Client: The target is a cytochrome c from Gammaproteobacteria: MKTLTKTLAVSAVSLMVFSASAQVASSEKQAARATETRQAVFKLLGANMGPLGGMARGKVPFDAQLAEKHATRINQLSLMIGDYTALDTSKFKTNTEALDKVWTDRASFEKHINDLTDASANLMKVAASGNEGEIKKAIGGVGKTCGGCHDNFKKD

The starting minibinder is: MESPVEVVGRSPGGTASEEQLRAFAADDDPDEPPFSRASWFRILVAVALDAGDPAELRRVYRELRAWYRSR

Consultant: Every structure and binding change here is a computer prediction, not an observation.

Client: The first variant is A26W with F35K. Binder A26 hydrogen-bonds through its backbone to target K59, while loop residue F35 rests on target G46 and G50 and makes a backbone hydrogen bond to H150. How does the pair change affinity?

Consultant: It probably leaves it about unchanged, so the start remains the incumbent. W26 keeps its bond and adds packing on target G58 and K59, while K35 retains only G46. A gain may offset a loss.

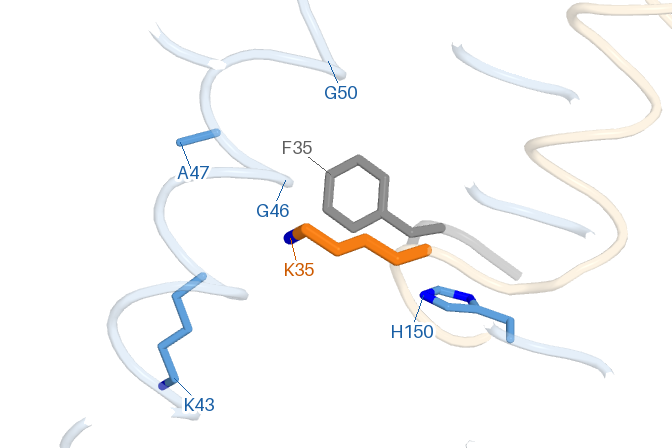
F35K near target G46, G50 and H150, with the old side chain gray, the new one orange and target residues blue. Dashes in these pictures mark polar contacts in a single prediction; the text counts only contacts that most of the models share.

Client: Binder W40, in helix 3, covers target M49, G143, C146 and G147. Weaker or stronger with W40F?

Consultant: Much weaker, by prediction, with no reliable placement on the target. Phenylalanine may fit this arrangement poorly, but there are no new contacts to say why.

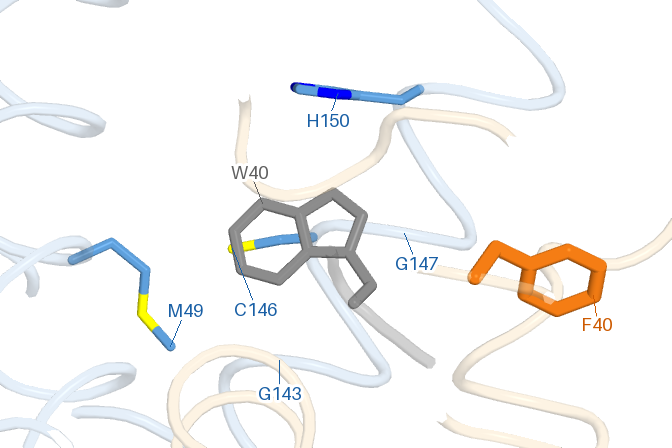
W40F overlaid on the earlier pose, near target M49, G143 and C146.

Client: Does F35W, replacing the ring on target G46 and G50, weaken or strengthen the association?

Consultant: It is predicted to strengthen it, and becomes the incumbent. W35 keeps both glycines and reaches target M49, while binder W40 gains a hydrogen bond to target H150. Glycines leave a helix surface exposed, which probably suits a broad, flat ring.

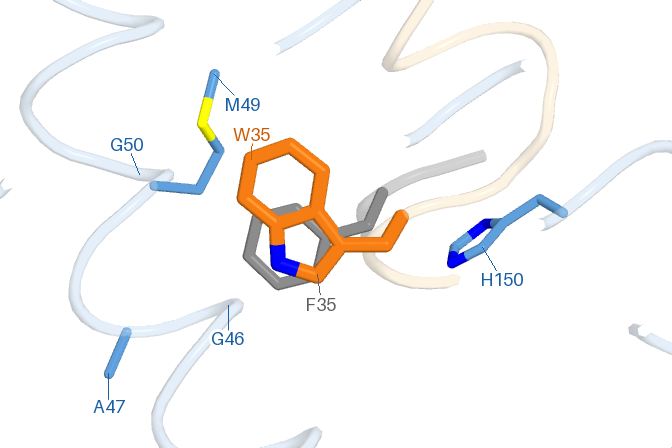
F35W beside target G46, M49 and G50.

Client: Binder D28 forms salt bridges with target R57 and K59, and binder R37 with target D151. Does D28N with R37W reduce the binder's hold?

Consultant: Yes, the predicted hold falls sharply, and no dependable pose emerges. Both mutations remove a paired charge, but their shares of the damage can't be separated.

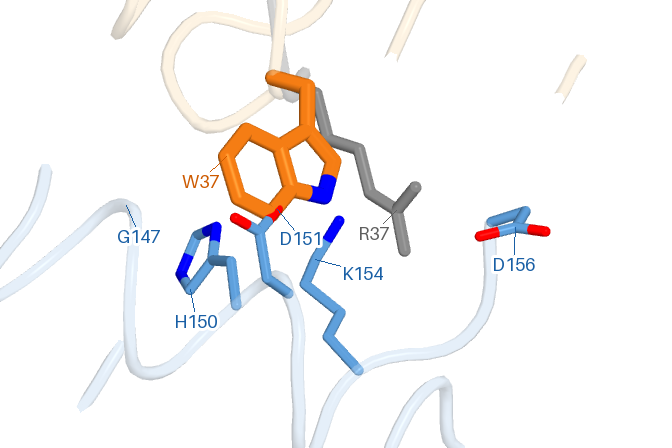
R37W overlaid on the earlier pose, near target H150 and D151.

Client: Take R37P, W40G, L44R and D50E, all in helix 3. R37 pairs with target D151, W40 covers the patch from M49 to H150, L44 lies on G140 and K144, and D50 grazes K136. Upgrade or downgrade?

Consultant: A predicted upgrade, and all four carry forward. P37 sits on target G147 and H150, G40 only brushes G143, and R44 keeps leucine's contacts despite K144's like charge. E50 forms a salt bridge with target K136, though near acidic E132. Binder W35 trades target G46 and G50 for F42 and C146, and binder P34 takes over G46. Removing W40 may let W35 settle in, but no mutation can be credited alone.

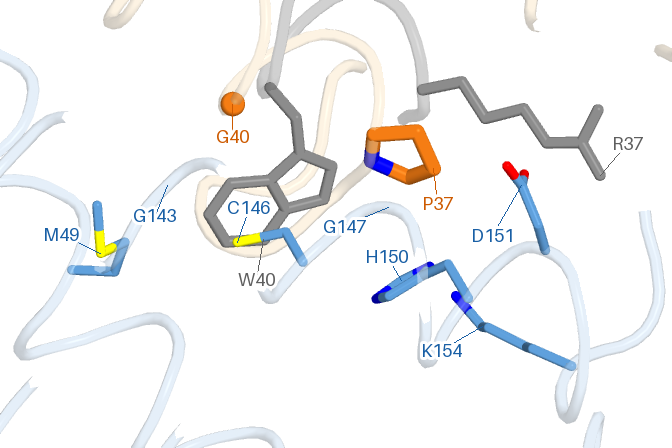
R37P and W40G near target M49, G143, G147 and H150.

Client: Binder R42 lies against target R57 despite their matching charges, and binder E50 pairs with target K136. How does R42W with E50K change affinity?

Consultant: It probably lowers it greatly; the model finds no convincing complex. Lysine facing target K136 could turn attraction into repulsion, though tryptophan's bulk may also matter.

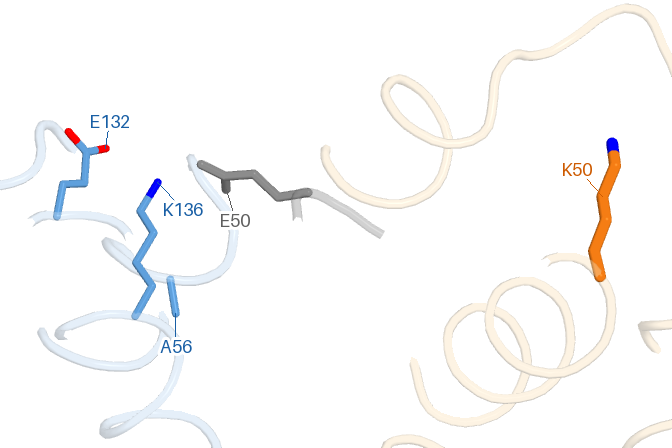
E50K overlaid on the earlier pose, near target E132 and K136.

Client: Binder V5, in helix 1, and Y61, in helix 4, make no lasting target contact. Weaker or stronger with V5L and Y61D?

Consultant: Stronger in the model, making this the incumbent. Neither new residue touches the target steadily, so contacts don't explain the gain. An effect on the binder's own fold or charge is possible.

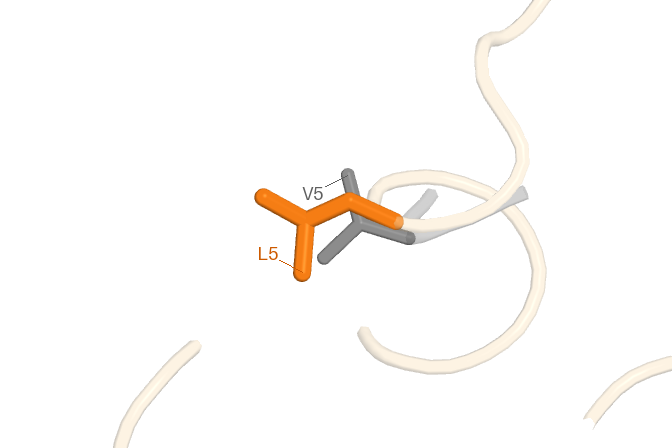
V5L, with no target residue close enough to draw.

Client: Next are D28W, R42V, R44N and W67N. D28 pairs with target R57 and K59, R42 leans on R57, R44 on G140 and K144, and W67 hydrogen-bonds to D151. Does this weaken or strengthen the association?

Consultant: It is expected to weaken it severely, leaving no credible pose. Easing two like-charge contacts apparently can't make up for the rest, which includes losing D28's charge.

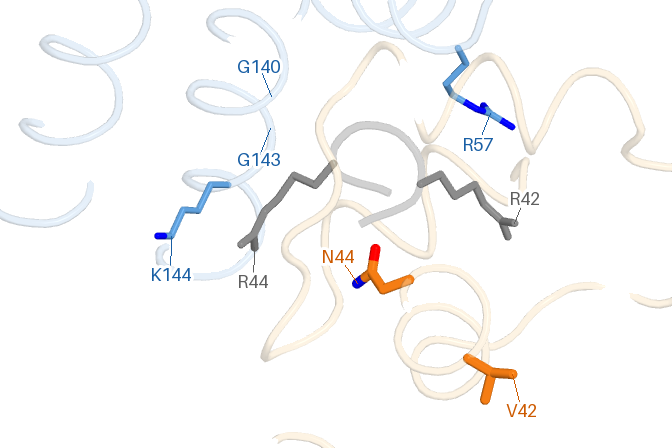
R42V and R44N overlaid on the earlier pose, near target R57, G140 and K144.

Client: Binder P37 sits on target G147 and H150, and binder I43 on target G53, R57 and I139. Does P37V with I43R reduce the hold?

Consultant: Yes, drastically by prediction, and the placement becomes uncertain. Arginine would bring positive charge into a largely nonpolar spot beside target R57, although losing proline could contribute.

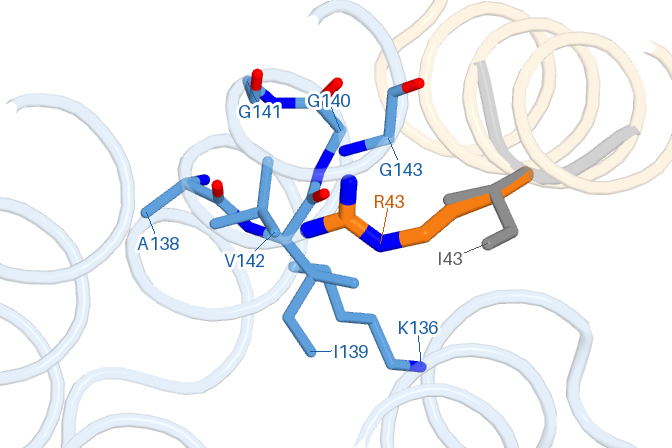
I43R overlaid on the earlier pose, near target K136, I139 and G140.

Client: Binder A25, in helix 2, has a backbone hydrogen bond to target R57, and P37 rests on target G147 and H150. Is A25Q with P37N an upgrade or a downgrade?

Consultant: A predicted downgrade. Q25 keeps its bond, N37 hydrogen-bonds to target D151 and the G148 backbone, and binder E63 gains a salt bridge with target K144. But binder W35 loses its packing on target L45, and E50 on K136. The new polar bonds may not repay that loss, since such groups already bond well with water.

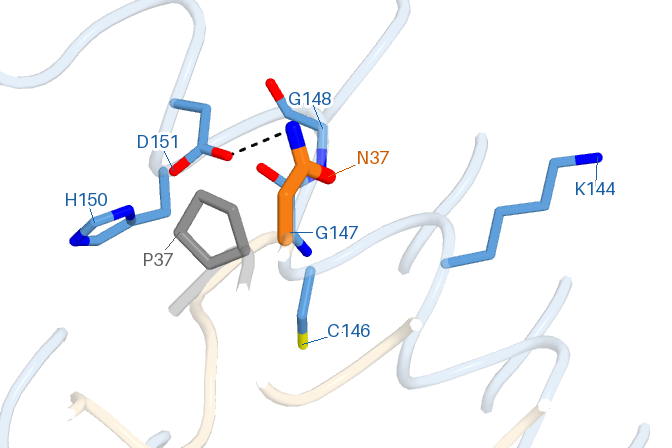
P37N beside target G147, G148 and D151.

Client: D28 bridges to target R57 and K59, and I43 nestles against target G53, R57 and I139. How does D28F with I43G change affinity?

Consultant: It probably lowers it steeply, with no trustworthy pose. One mutation removes a charge and the other a nonpolar side chain, and glycine can also loosen a helix. Either could be responsible.

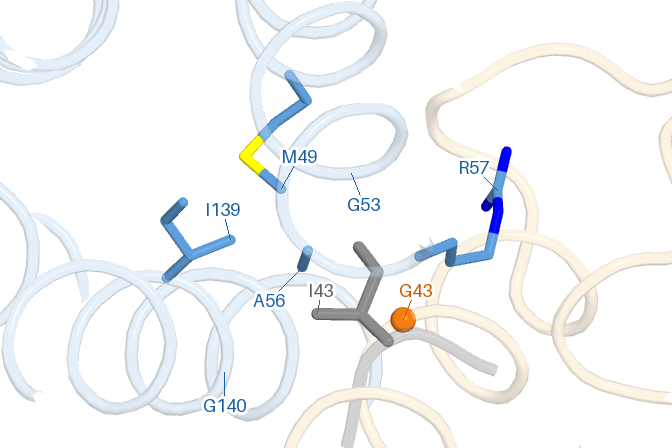
I43G near target G53, R57 and I139.

Client: A25 bonds to target R57 through its backbone, and E50 pairs with target K136. Weaker or stronger with A25G and E50K?

Consultant: Far weaker in the prediction, without a settled binding position. E50K recurring with a different partner adds suspicion against positive charge there, though A25G is not cleared.

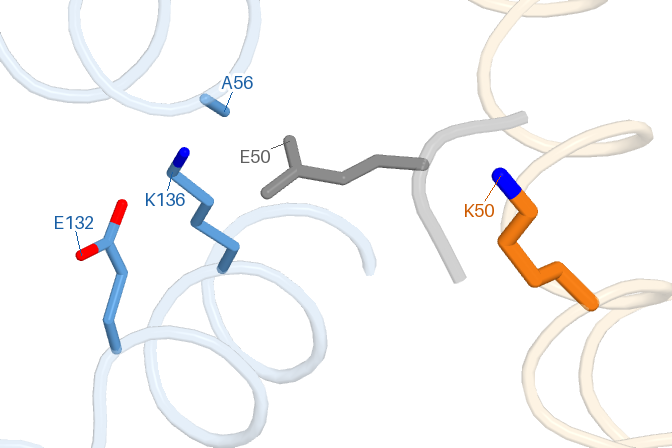
E50K overlaid on the earlier pose, near target A56, E132 and K136.

Client: P37 touches target G147 and H150, and R44 touches target G140 and K144. Does P37I with R44N weaken or strengthen the association?

Consultant: The model has it weakening greatly, and the binder shifts. I37 lies on target G147 and G148, while N44 hydrogen-bonds to K144 and the K137 backbone. The binder loop loses its D28 bridge to target R57 and its P34 contact with G46, and binder A26 lets go of target K59. Local gains seem to cost anchors elsewhere.

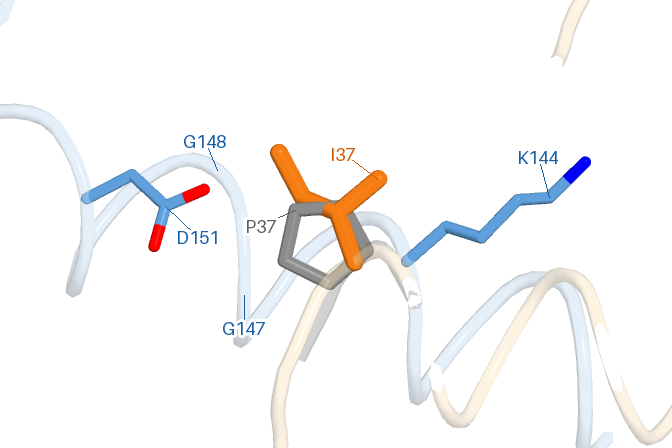
P37I near target G147, G148 and D151, with the old binder overlaid on the new pose.

Client: Binder G40 only skims target G143. Does G40W, restoring the original residue, reduce the hold?

Consultant: Yes, the computed hold drops a long way. W40 regains target M49, G143, C146 and G147, but binder W35 loses target L45 and C146, gaining K154, and binder P34 leaves target G46. The two tryptophans probably compete for one patch, so the best residue at 40 depends on its neighbours.

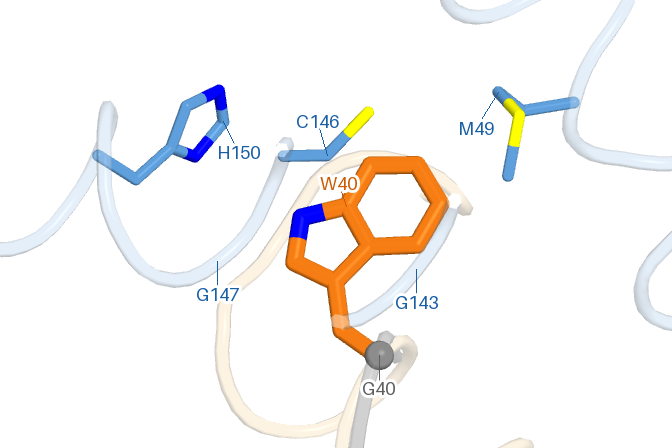
G40W against target M49, G143, C146 and G147.

Client: E50 pairs with target K136, close to E132. Is E50H alone an upgrade or a downgrade?

Consultant: A large predicted downgrade, with no reliable pose. Histidine gives up the negative charge and puts a ring beside that lysine; either change may contribute.

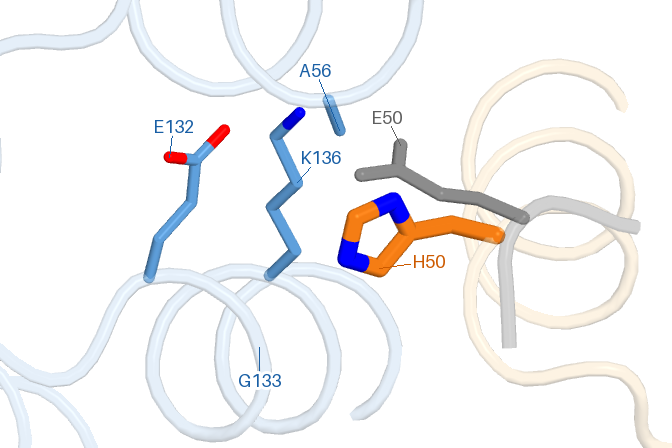
E50H overlaid on the earlier pose, near target E132 and K136.

Client: Consider D28Y, P37R, R44E and E63Y. D28 pairs with target R57 and K59, P37 meets G147 and H150, R44 meets G140 and K144, and E63 grazes K144. How does affinity change?

Consultant: It probably falls sharply, and the complex is left uncertain. R37 and E44 look complementary to target D151 and K144, but any benefit is outweighed, perhaps by losing D28 or P37.

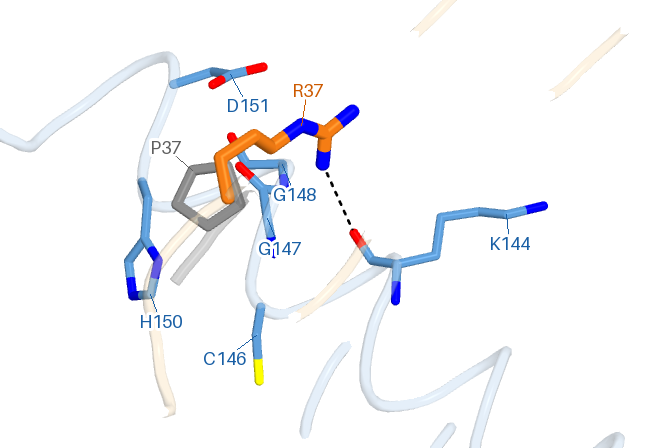
P37R overlaid on the earlier pose, near target G147, H150 and D151.

Client: Binder W35 now contacts target L45, M49, L116, T145 and C146, and E50 pairs with target K136. Weaker or stronger with W35Y and E50S?

Consultant: Neither, by prediction, so the incumbent stays. Y35 keeps most of the packing and hydrogen-bonds to target T145, while S50 makes no steady contact. The salt bridge thus seems dispensable, unless tyrosine compensates, and K50 and H50 may suffer from more than its absence.

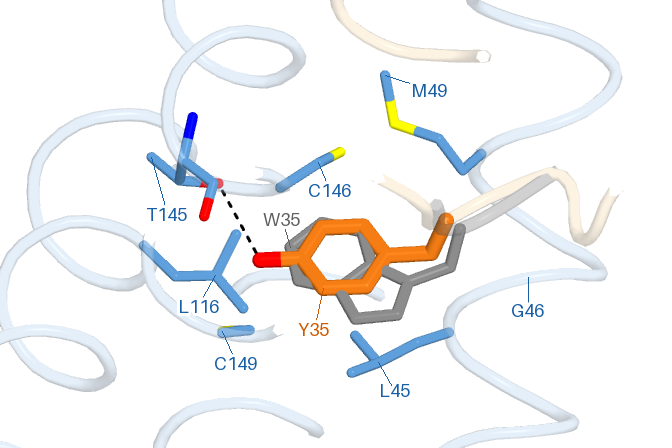
W35Y among target L45, M49, L116, T145 and C146.

Client: What about A25Q, A26Y, D27Q and V47T? The first three make backbone hydrogen bonds to target R57 or K59, and V47 lies on target K136 and K137. Do they weaken or strengthen the association?

Consultant: They are predicted to weaken it greatly. The backbone bonds survive and Y26 adds packing on target K59, but T47 keeps only K136. Binder D28 loses its bridge to target R57, and E50 its packing on K136. Less negative charge and a more polar residue at 47 may both hurt.

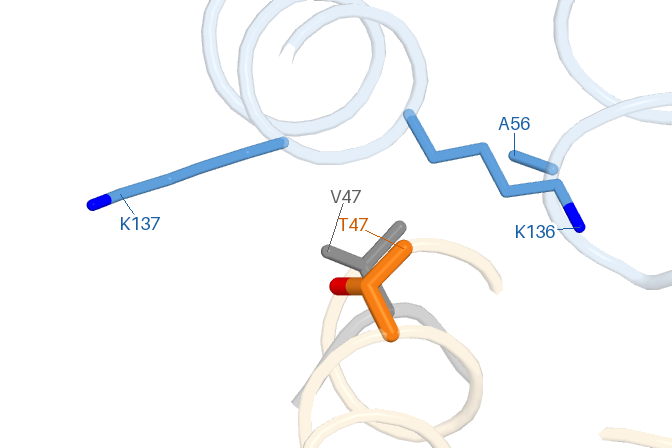
V47T beside target K136 and K137.

Client: Take A25F, D28G, P34I and E50S. A25 bonds to target R57, D28 pairs with R57 and K59, P34 rests on G46, and E50 pairs with K136. Do these reduce the hold?

Consultant: Yes, the predicted hold is much reduced, with no convincing pose. E50S is tolerated alongside W35Y, so suspicion falls more on the others, which could alter the loop's charge and shape.

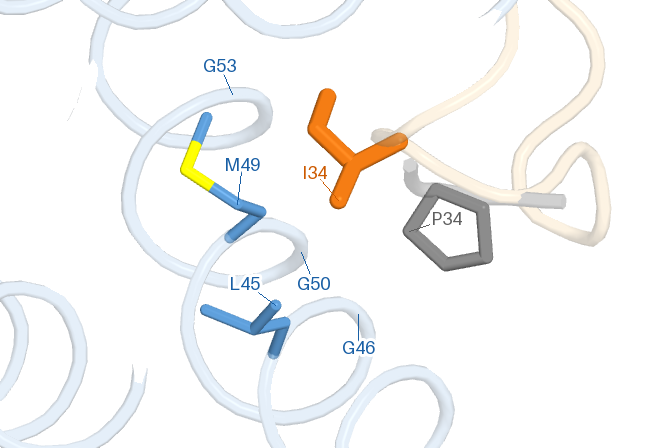
P34I near target G46, M49 and G50.

Client: Which design is best overall?

Consultant: The incumbent carrying V5L, F35W, R37P, W40G, L44R, D50E and Y61D. It is predicted to bind far better than the start, with a confidently modelled interface.

Its sequence is: MESPLEVVGRSPGGTASEEQLRAFAADDDPDEPPWSPASGFRIRVAVALEAGDPAELRRVDRELRAWYRSR

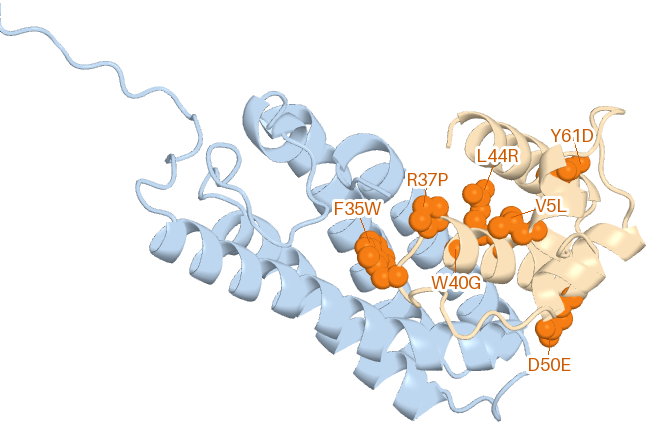
The final complex, with the target pale blue, the binder pale orange and side chains differing from the start as orange spheres.

Client: What does this target want from a binder?

Consultant: The predictions favor a large aromatic at binder position 35, tryptophan or possibly tyrosine, against target L45, M49, L116 and C146. In the final arrangement, they favor glycine at 40 to leave it room, and proline at 37 over target G147 and H150. Nonpolar I43 and V47 continue the interface along target G53, I139, K136 and K137.

Target R57 and K59 appear to want backbone hydrogen bonds from binder positions 25 to 27 and an acid at 28. Every variant replacing D28 fares far worse, though none changes it alone. Glutamate at 50 suits target K136, with serine tolerated alongside Y35.

The predictions argue against lysine or histidine at 50, restoring bulk at 40, and probably arginine or glycine at 43. They also discourage trading established packing for extra hydrogen bonds, or assuming that removing a like-charge contact must help.